Nanobody variants against a tetrapyrrole methylase domain-containing protein

The target is a tetrapyrrole methylase domain-containing protein from an unclassified Streptomyces.

Target sequence: MSLHTPDTTLVRHIRVVAVDAGAQQVTRAALTQLRAAALVLHPLRPALDVGRLTAGPAESLALPGPDGADAQGACARVLEQILYRVGAVGDVAVLLPGGPPWAGPLVRELQELADRWEISLHIEPGVPAAQPAAR

Starting nanobody, numbered sequentially rather than by an antibody scheme: QVQLQESGGGLVQAGGSLRLSCAASGSVDSIQITGWYRQAPGKEREFVAAIFRDGGTNYRDSVKGRFTISRDNAKNTVYLQMNSLKPEDTAVYYCAALDLLGGRFIDYWGQGTQVTVSS

Nothing here is measured; all structures and effects on binding are a model's predictions.

What happens with G56T in CDR2 and A97I and L100M in CDR3? The variant ranks far worse than the start. The binder's Leu100 rests against target Leu79 and Glu80, whereas methionine only grazes target Leu83. The pose shifts, and binder Arg104 loses its salt bridge to target Glu109. Neither Thr56 nor Ile97 keeps a stable contact, and any of the edits could be responsible.

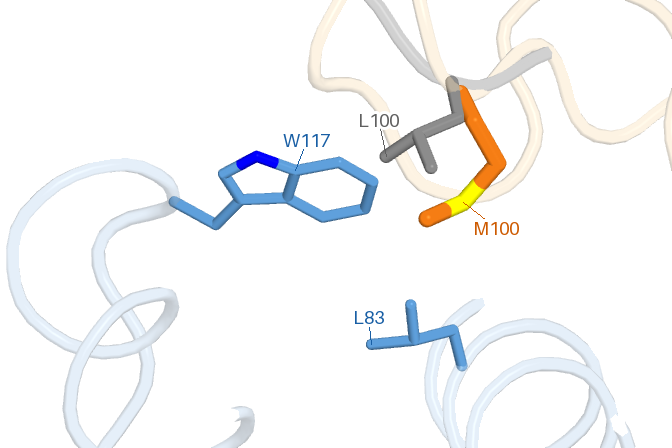
L100M near target Leu83 and Trp117 (blue), with the old binder overlaid on the new pose, the old side chain gray and the new one orange. Each close-up shows one of several predicted models, with close polar atoms joined by dashes; only those that persist from model to model count as bonds in the text.

How does G56I fare together with A97N? It underperforms badly in silico, so the start remains the running best. The binder's Gly56 originally brushes target Arg12 and Gly87, and its Ala97 brushes target Trp117. The variant cannot be placed reliably, so no new contacts explain the result.

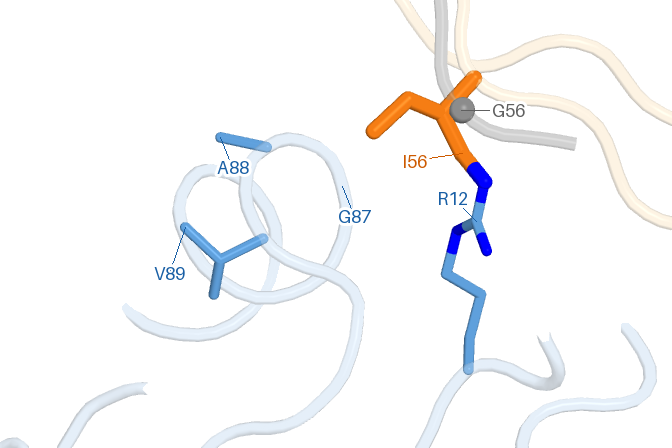
G56I beside target Arg12, Gly87, Ala88 and Val89.

What follows from T34F, D54K and G103L, one edit in each CDR? The modelled interface improves, and this variant becomes the running best. Lys54 gives up the aspartate's hydrogen bond to the backbone of target Ala88 but lies against target Tyr84. Leu103 meets target Gly73, while Phe34, like the threonine, hardly reaches target Trp117. Binder Gly56 also gains a backbone hydrogen bond with target Gly87. The new contacts plausibly help, though no edit is isolated.

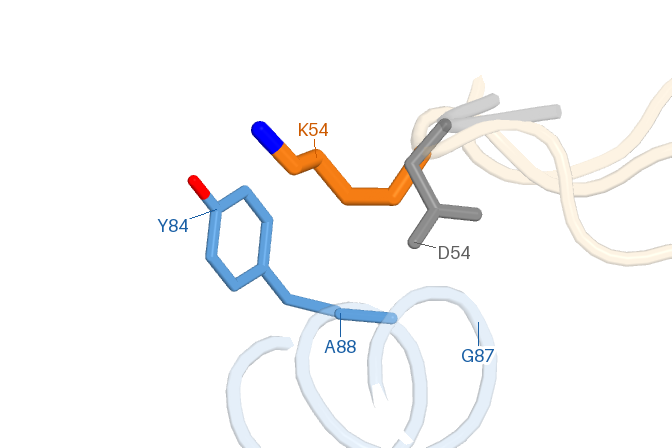
D54K with target Tyr84, Gly87 and Ala88.

What about reverting one edit with F34T while making L103D? This ranks better, and both edits are carried forward. Asp103 keeps the contact with target Gly73 and adds a salt bridge to target Arg77, which also hydrogen-bonds to the backbone of binder Gly102. That pairing probably outweighs the like charge of target Asp70 nearby. Binder position 34 stays marginal either way.

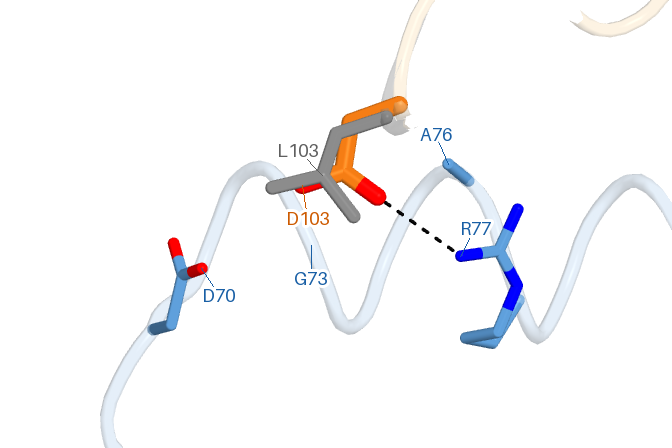
L103D among target Asp70, Gly73, Ala76 and Arg77.

Do L98N and D103Y, both in CDR3, help or hurt? By the model, the variant is less likely to bind than the running best. Tyr103 lies against target Gln72, Cys75 and Ala76 but has no charge to pair with Arg77. Asn98 keeps the leucine's contact with target Trp117 and loses target Leu113. A lost salt bridge and a polar group in a hydrophobic patch could both contribute.

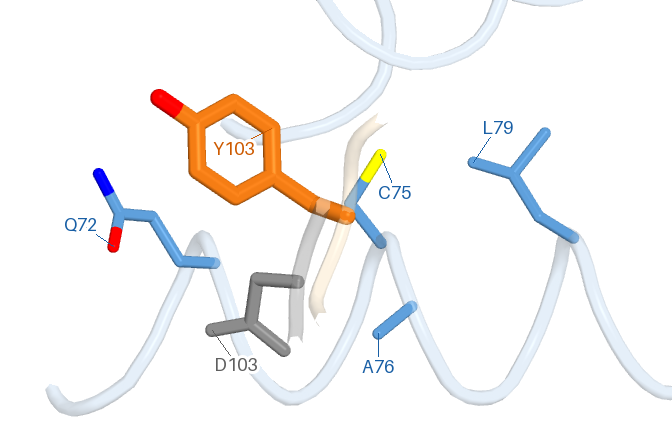
D103Y near target Gln72, Cys75 and Ala76, with the old binder overlaid on the new pose.

What comes of I33R and G35N in CDR1, with Y59R in CDR2? The variant ranks far worse and has no dependable pose. In the running best, binder Ile33 leans on target Trp117, binder Gly35 lies just beside that ring, and binder Tyr59 meets target Thr8. Charge and bulk near the tryptophan may be poorly tolerated.

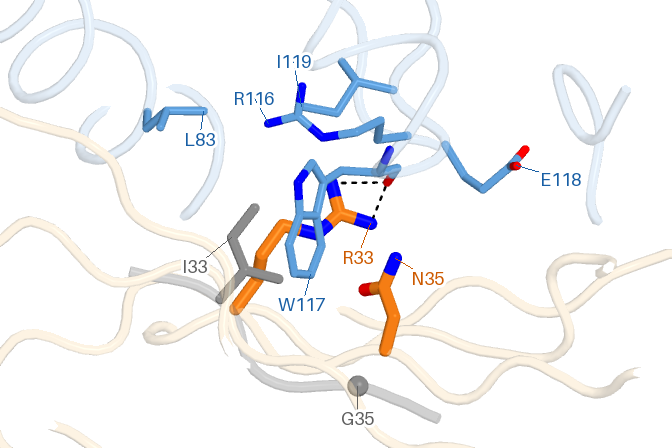
I33R and G35N with target Leu83, Arg116, Trp117 and Ile119.

How does CDR3 respond to R104A and D107E? The variant ranks about the same, and the running best stays. Binder Arg104 by now only grazes target Gln72, so alanine forfeits little. Glu107, one methylene longer than aspartate, retains both the packing and the salt bridge with target Arg116, suggesting that either acid serves.

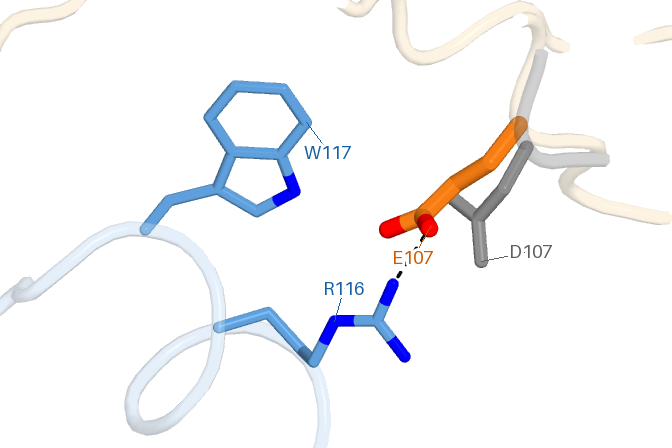
D107E beside target Arg116 and Trp117.

Where do R53K and N58D in CDR2, with D107F in CDR3, leave the binder? It is far less likely to bind, by the model, and its placement is uncertain. Phenylalanine cannot replace the salt bridge from binder Asp107 to target Arg116. Binder Asn58 hydrogen-bonds to the backbone of target Arg12, Trp117 and Glu118, and aspartate lacks its donor group. Binder Arg53 has no stable contact to lose.

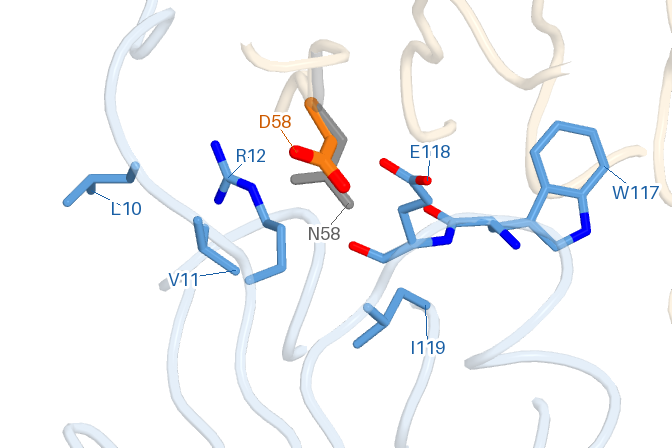
N58D near target Arg12, Trp117 and Glu118, with the variant overlaid on the earlier pose.

What do G35E in CDR1 and Y59W in CDR2 do? They underperform heavily in silico, leaving no trustworthy pose to read. Glutamate puts a charge where glycine skirts target Trp117, and tryptophan enlarges the ring that meets target Thr8. Crowding is conceivable at either site.

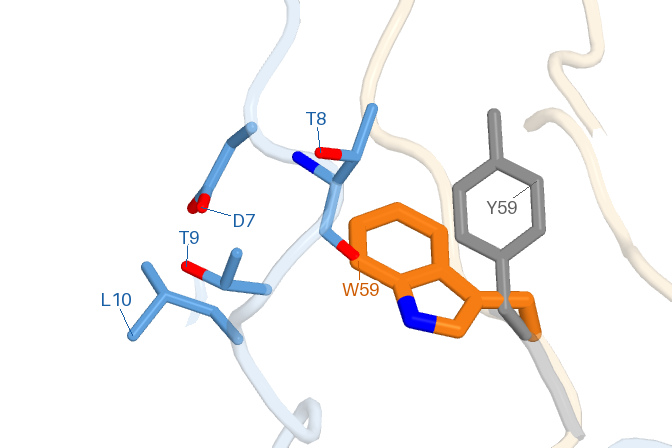
Y59W near target Asp7, Thr8, Thr9 and Leu10, with the variant overlaid on the earlier pose.

And the neighbouring CDR2 edits G56V and T57E? The modelled interface deteriorates sharply. Val56 touches target Arg12, Gly87 and Ala88, but the glycine's backbone hydrogen bond with Gly87 disappears. Glu57 keeps its backbone bond to target Arg12 and loses the threonine's bond to target Asp7. Glycine may permit a backbone shape that branched valine resists.

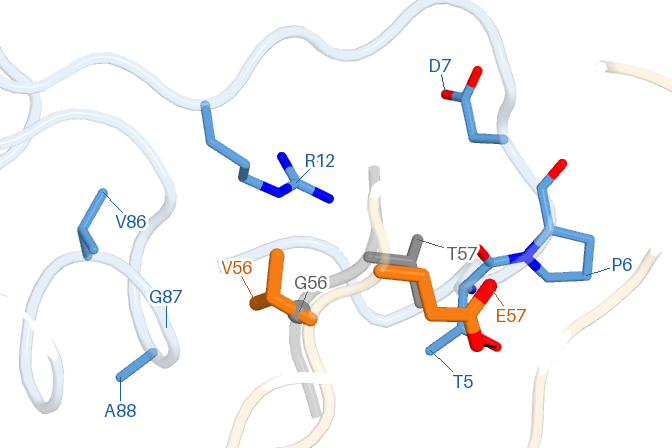
G56V and T57E with target Asp7, Arg12, Gly87 and Ala88.

How does G56E perform with A96M in CDR3? It ranks worse than the running best. The binder adopts a different pose, in which Glu56 forms a salt bridge with target Arg85 in place of the backbone bond with target Gly87. Met96 skims target Arg12, Gly87 and Ala88, whereas the alanine lies near target Trp117. The new charge pair apparently does not repay the rearrangement.

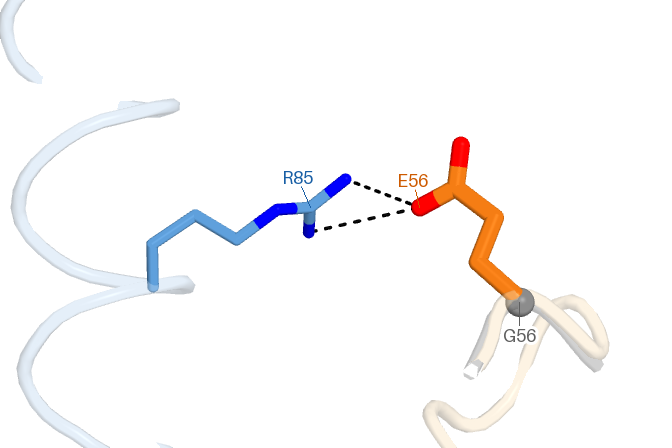
G56E and target Arg85, with the old binder overlaid on the new pose.

What is the effect of N58P in CDR2 with G102L in CDR3? Binding becomes less likely, by the model. Proline makes none of the asparagine's hydrogen bonds to the target backbone. Leu102 loses the glycine's backbone bond to target Arg77, and binder Asp103 loses its salt bridge to that arginine. Either disturbed loop could account for the decline.

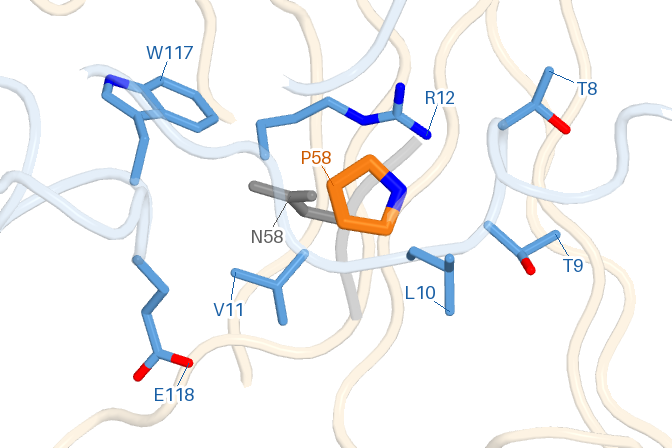
N58P with target Thr8, Leu10, Arg12, Trp117 and Glu118.

What if CDR2 takes F52M and G56Q? The variant ranks far worse, with no reliable placement. The ring of binder Phe52 nestles among target Arg12, Val86, Gly87 and Ile119, a space that flexible methionine may fill poorly. But every variant replacing Gly56 has declined, so the methionine cannot be singled out.

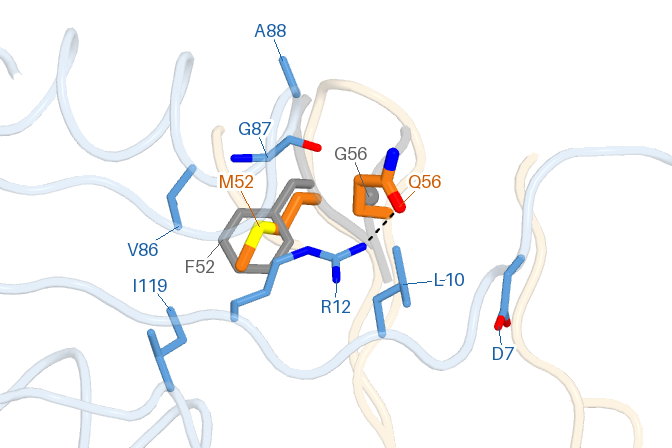
F52M and G56Q among target Arg12, Val86, Gly87 and Ile119.

How does D107E do alongside A50V in CDR2? The modelled interface deteriorates greatly. Glu107 still pairs with target Arg116, and Val50, like the alanine, meets target Trp117. However, binder Phe47 loses its contact with that tryptophan, and binder Asn58 its bond to the tryptophan's backbone. Since D107E is tolerated alongside R104A, valine's extra bulk is the likelier cause.

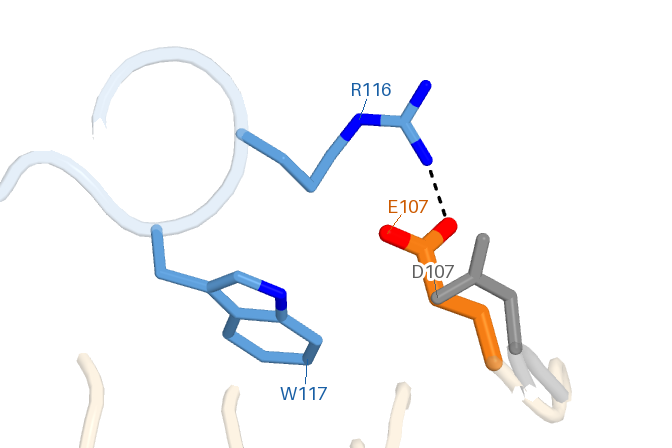
D107E with target Arg116 and Trp117.

What results from K54L in CDR2 with L98H and R104L in CDR3? The variant underperforms in silico. Leu54 still lies against target Tyr84 and Ala88 but cannot make the lysine's hydrogen bond to Tyr84. His98 keeps target Leu113 and Trp117, though its polar ring may suit them less than leucine does. Leu104 finds no lasting partner, and binder Phe105 parts from target Leu83.

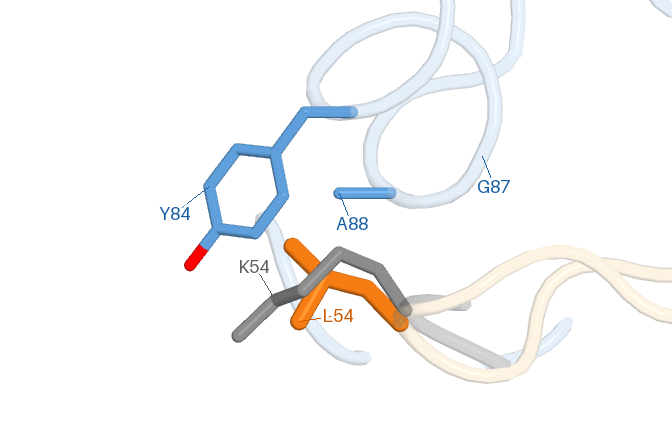
K54L beside target Tyr84, Gly87 and Ala88.

How do G55H in CDR2 and A97W and L98V in CDR3 compare with the running best? Together they rank far worse. His55 settles against target Tyr84, Gly87 and Ala88, seemingly displacing binder Lys54, which loses its contacts there. The shorter Val98 reaches target Trp117 but no longer Leu113, and Trp97 adds bulk without a stable contact.

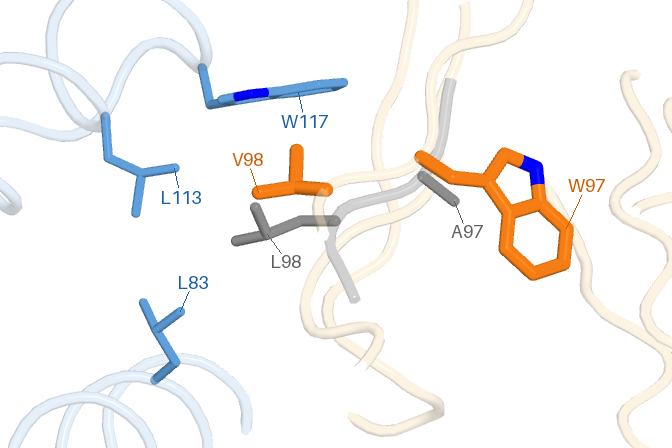
L98V and A97W with target Leu83, Leu113 and Trp117.

What about I33Y in CDR1 with Y59T in CDR2? By the model, this variant is much less likely to bind. Tyr33 keeps target Trp117 and adds target Ile119, while Thr59 lets go of target Thr8. The pose shifts, breaking the hydrogen bonds from binder Lys54, Gly56 and Asn58 to target Tyr84, Gly87 and Trp117, respectively. Those losses probably outweigh the added packing.

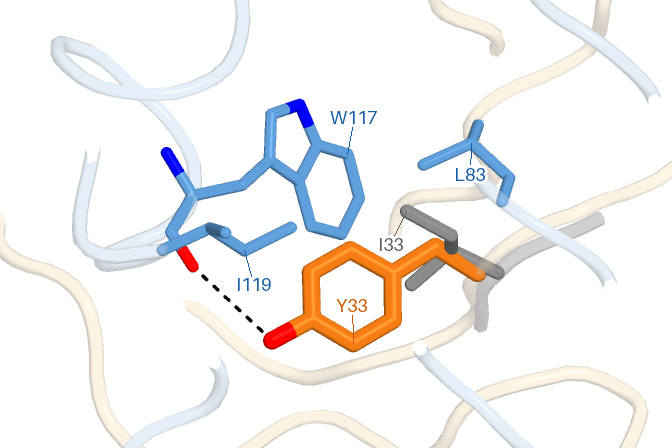
I33Y near target Leu83, Trp117 and Ile119.

What do K54G and N58T do in CDR2? The variant outperforms the running best in silico and replaces it. Gly54 gives up the lysine's hold on target Tyr84 and Ala88, and Thr58 lacks the asparagine's bonds to the target backbone. Binder Arg53 now rests against target Tyr84, which may compensate, but the contacts do not fully explain the gain.

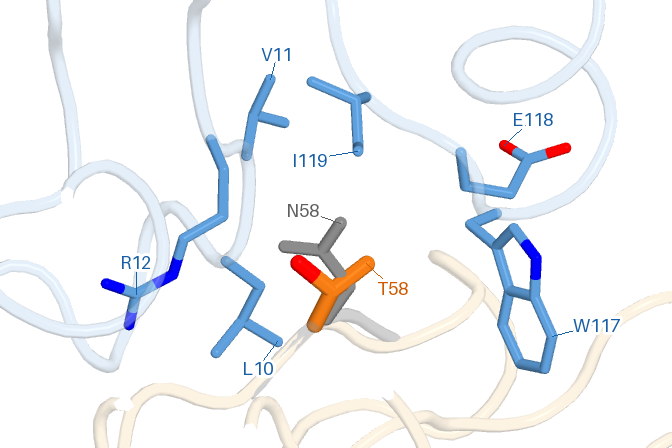
N58T with target Leu10, Arg12, Trp117 and Glu118.

This variant is the best overall. It carries D54G, N58T and G103D, ranks far better than the start, and has a confidently predicted interface.

Final sequence: QVQLQESGGGLVQAGGSLRLSCAASGSVDSIQITGWYRQAPGKEREFVAAIFRGGGTTYRDSVKGRFTISRDNAKNTVYLQMNSLKPEDTAVYYCAALDLLGDRFIDYWGQGTQVTVSS

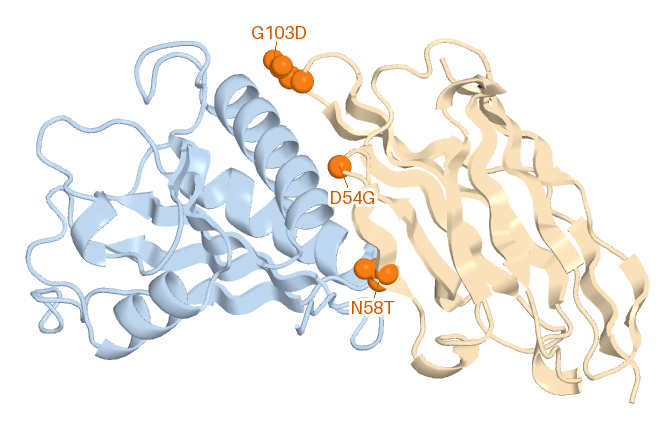
The whole final complex, with the target pale blue, the binder pale orange and the side chains that differ from the start as orange spheres.

The predictions favor a binder that surrounds target Trp117 with hydrophobic side chains: Ile33, Tyr37, Phe47, a small Ala50, and Leu98, which also reaches target Leu113. In CDR2 they favor aromatic Phe52 against target Val86 and Ile119, Arg53 against target Tyr84, and Gly56 for its backbone bond with target Gly87. In CDR3 they favor acids at binder positions 103 and 107, facing target Arg77 and Arg116, with Gly102 also bonding to Arg77 and Phe105 lying on target Ala76 and Leu79.

The predictions disfavor replacing binder Gly56, adding bulk or polarity around target Trp117, and removing either salt bridge. Variants altering binder Gly35, Tyr59 or Ala97 also rank poorly. Because every variant combines edits, these preferences are inferences, firmest where several variants agree.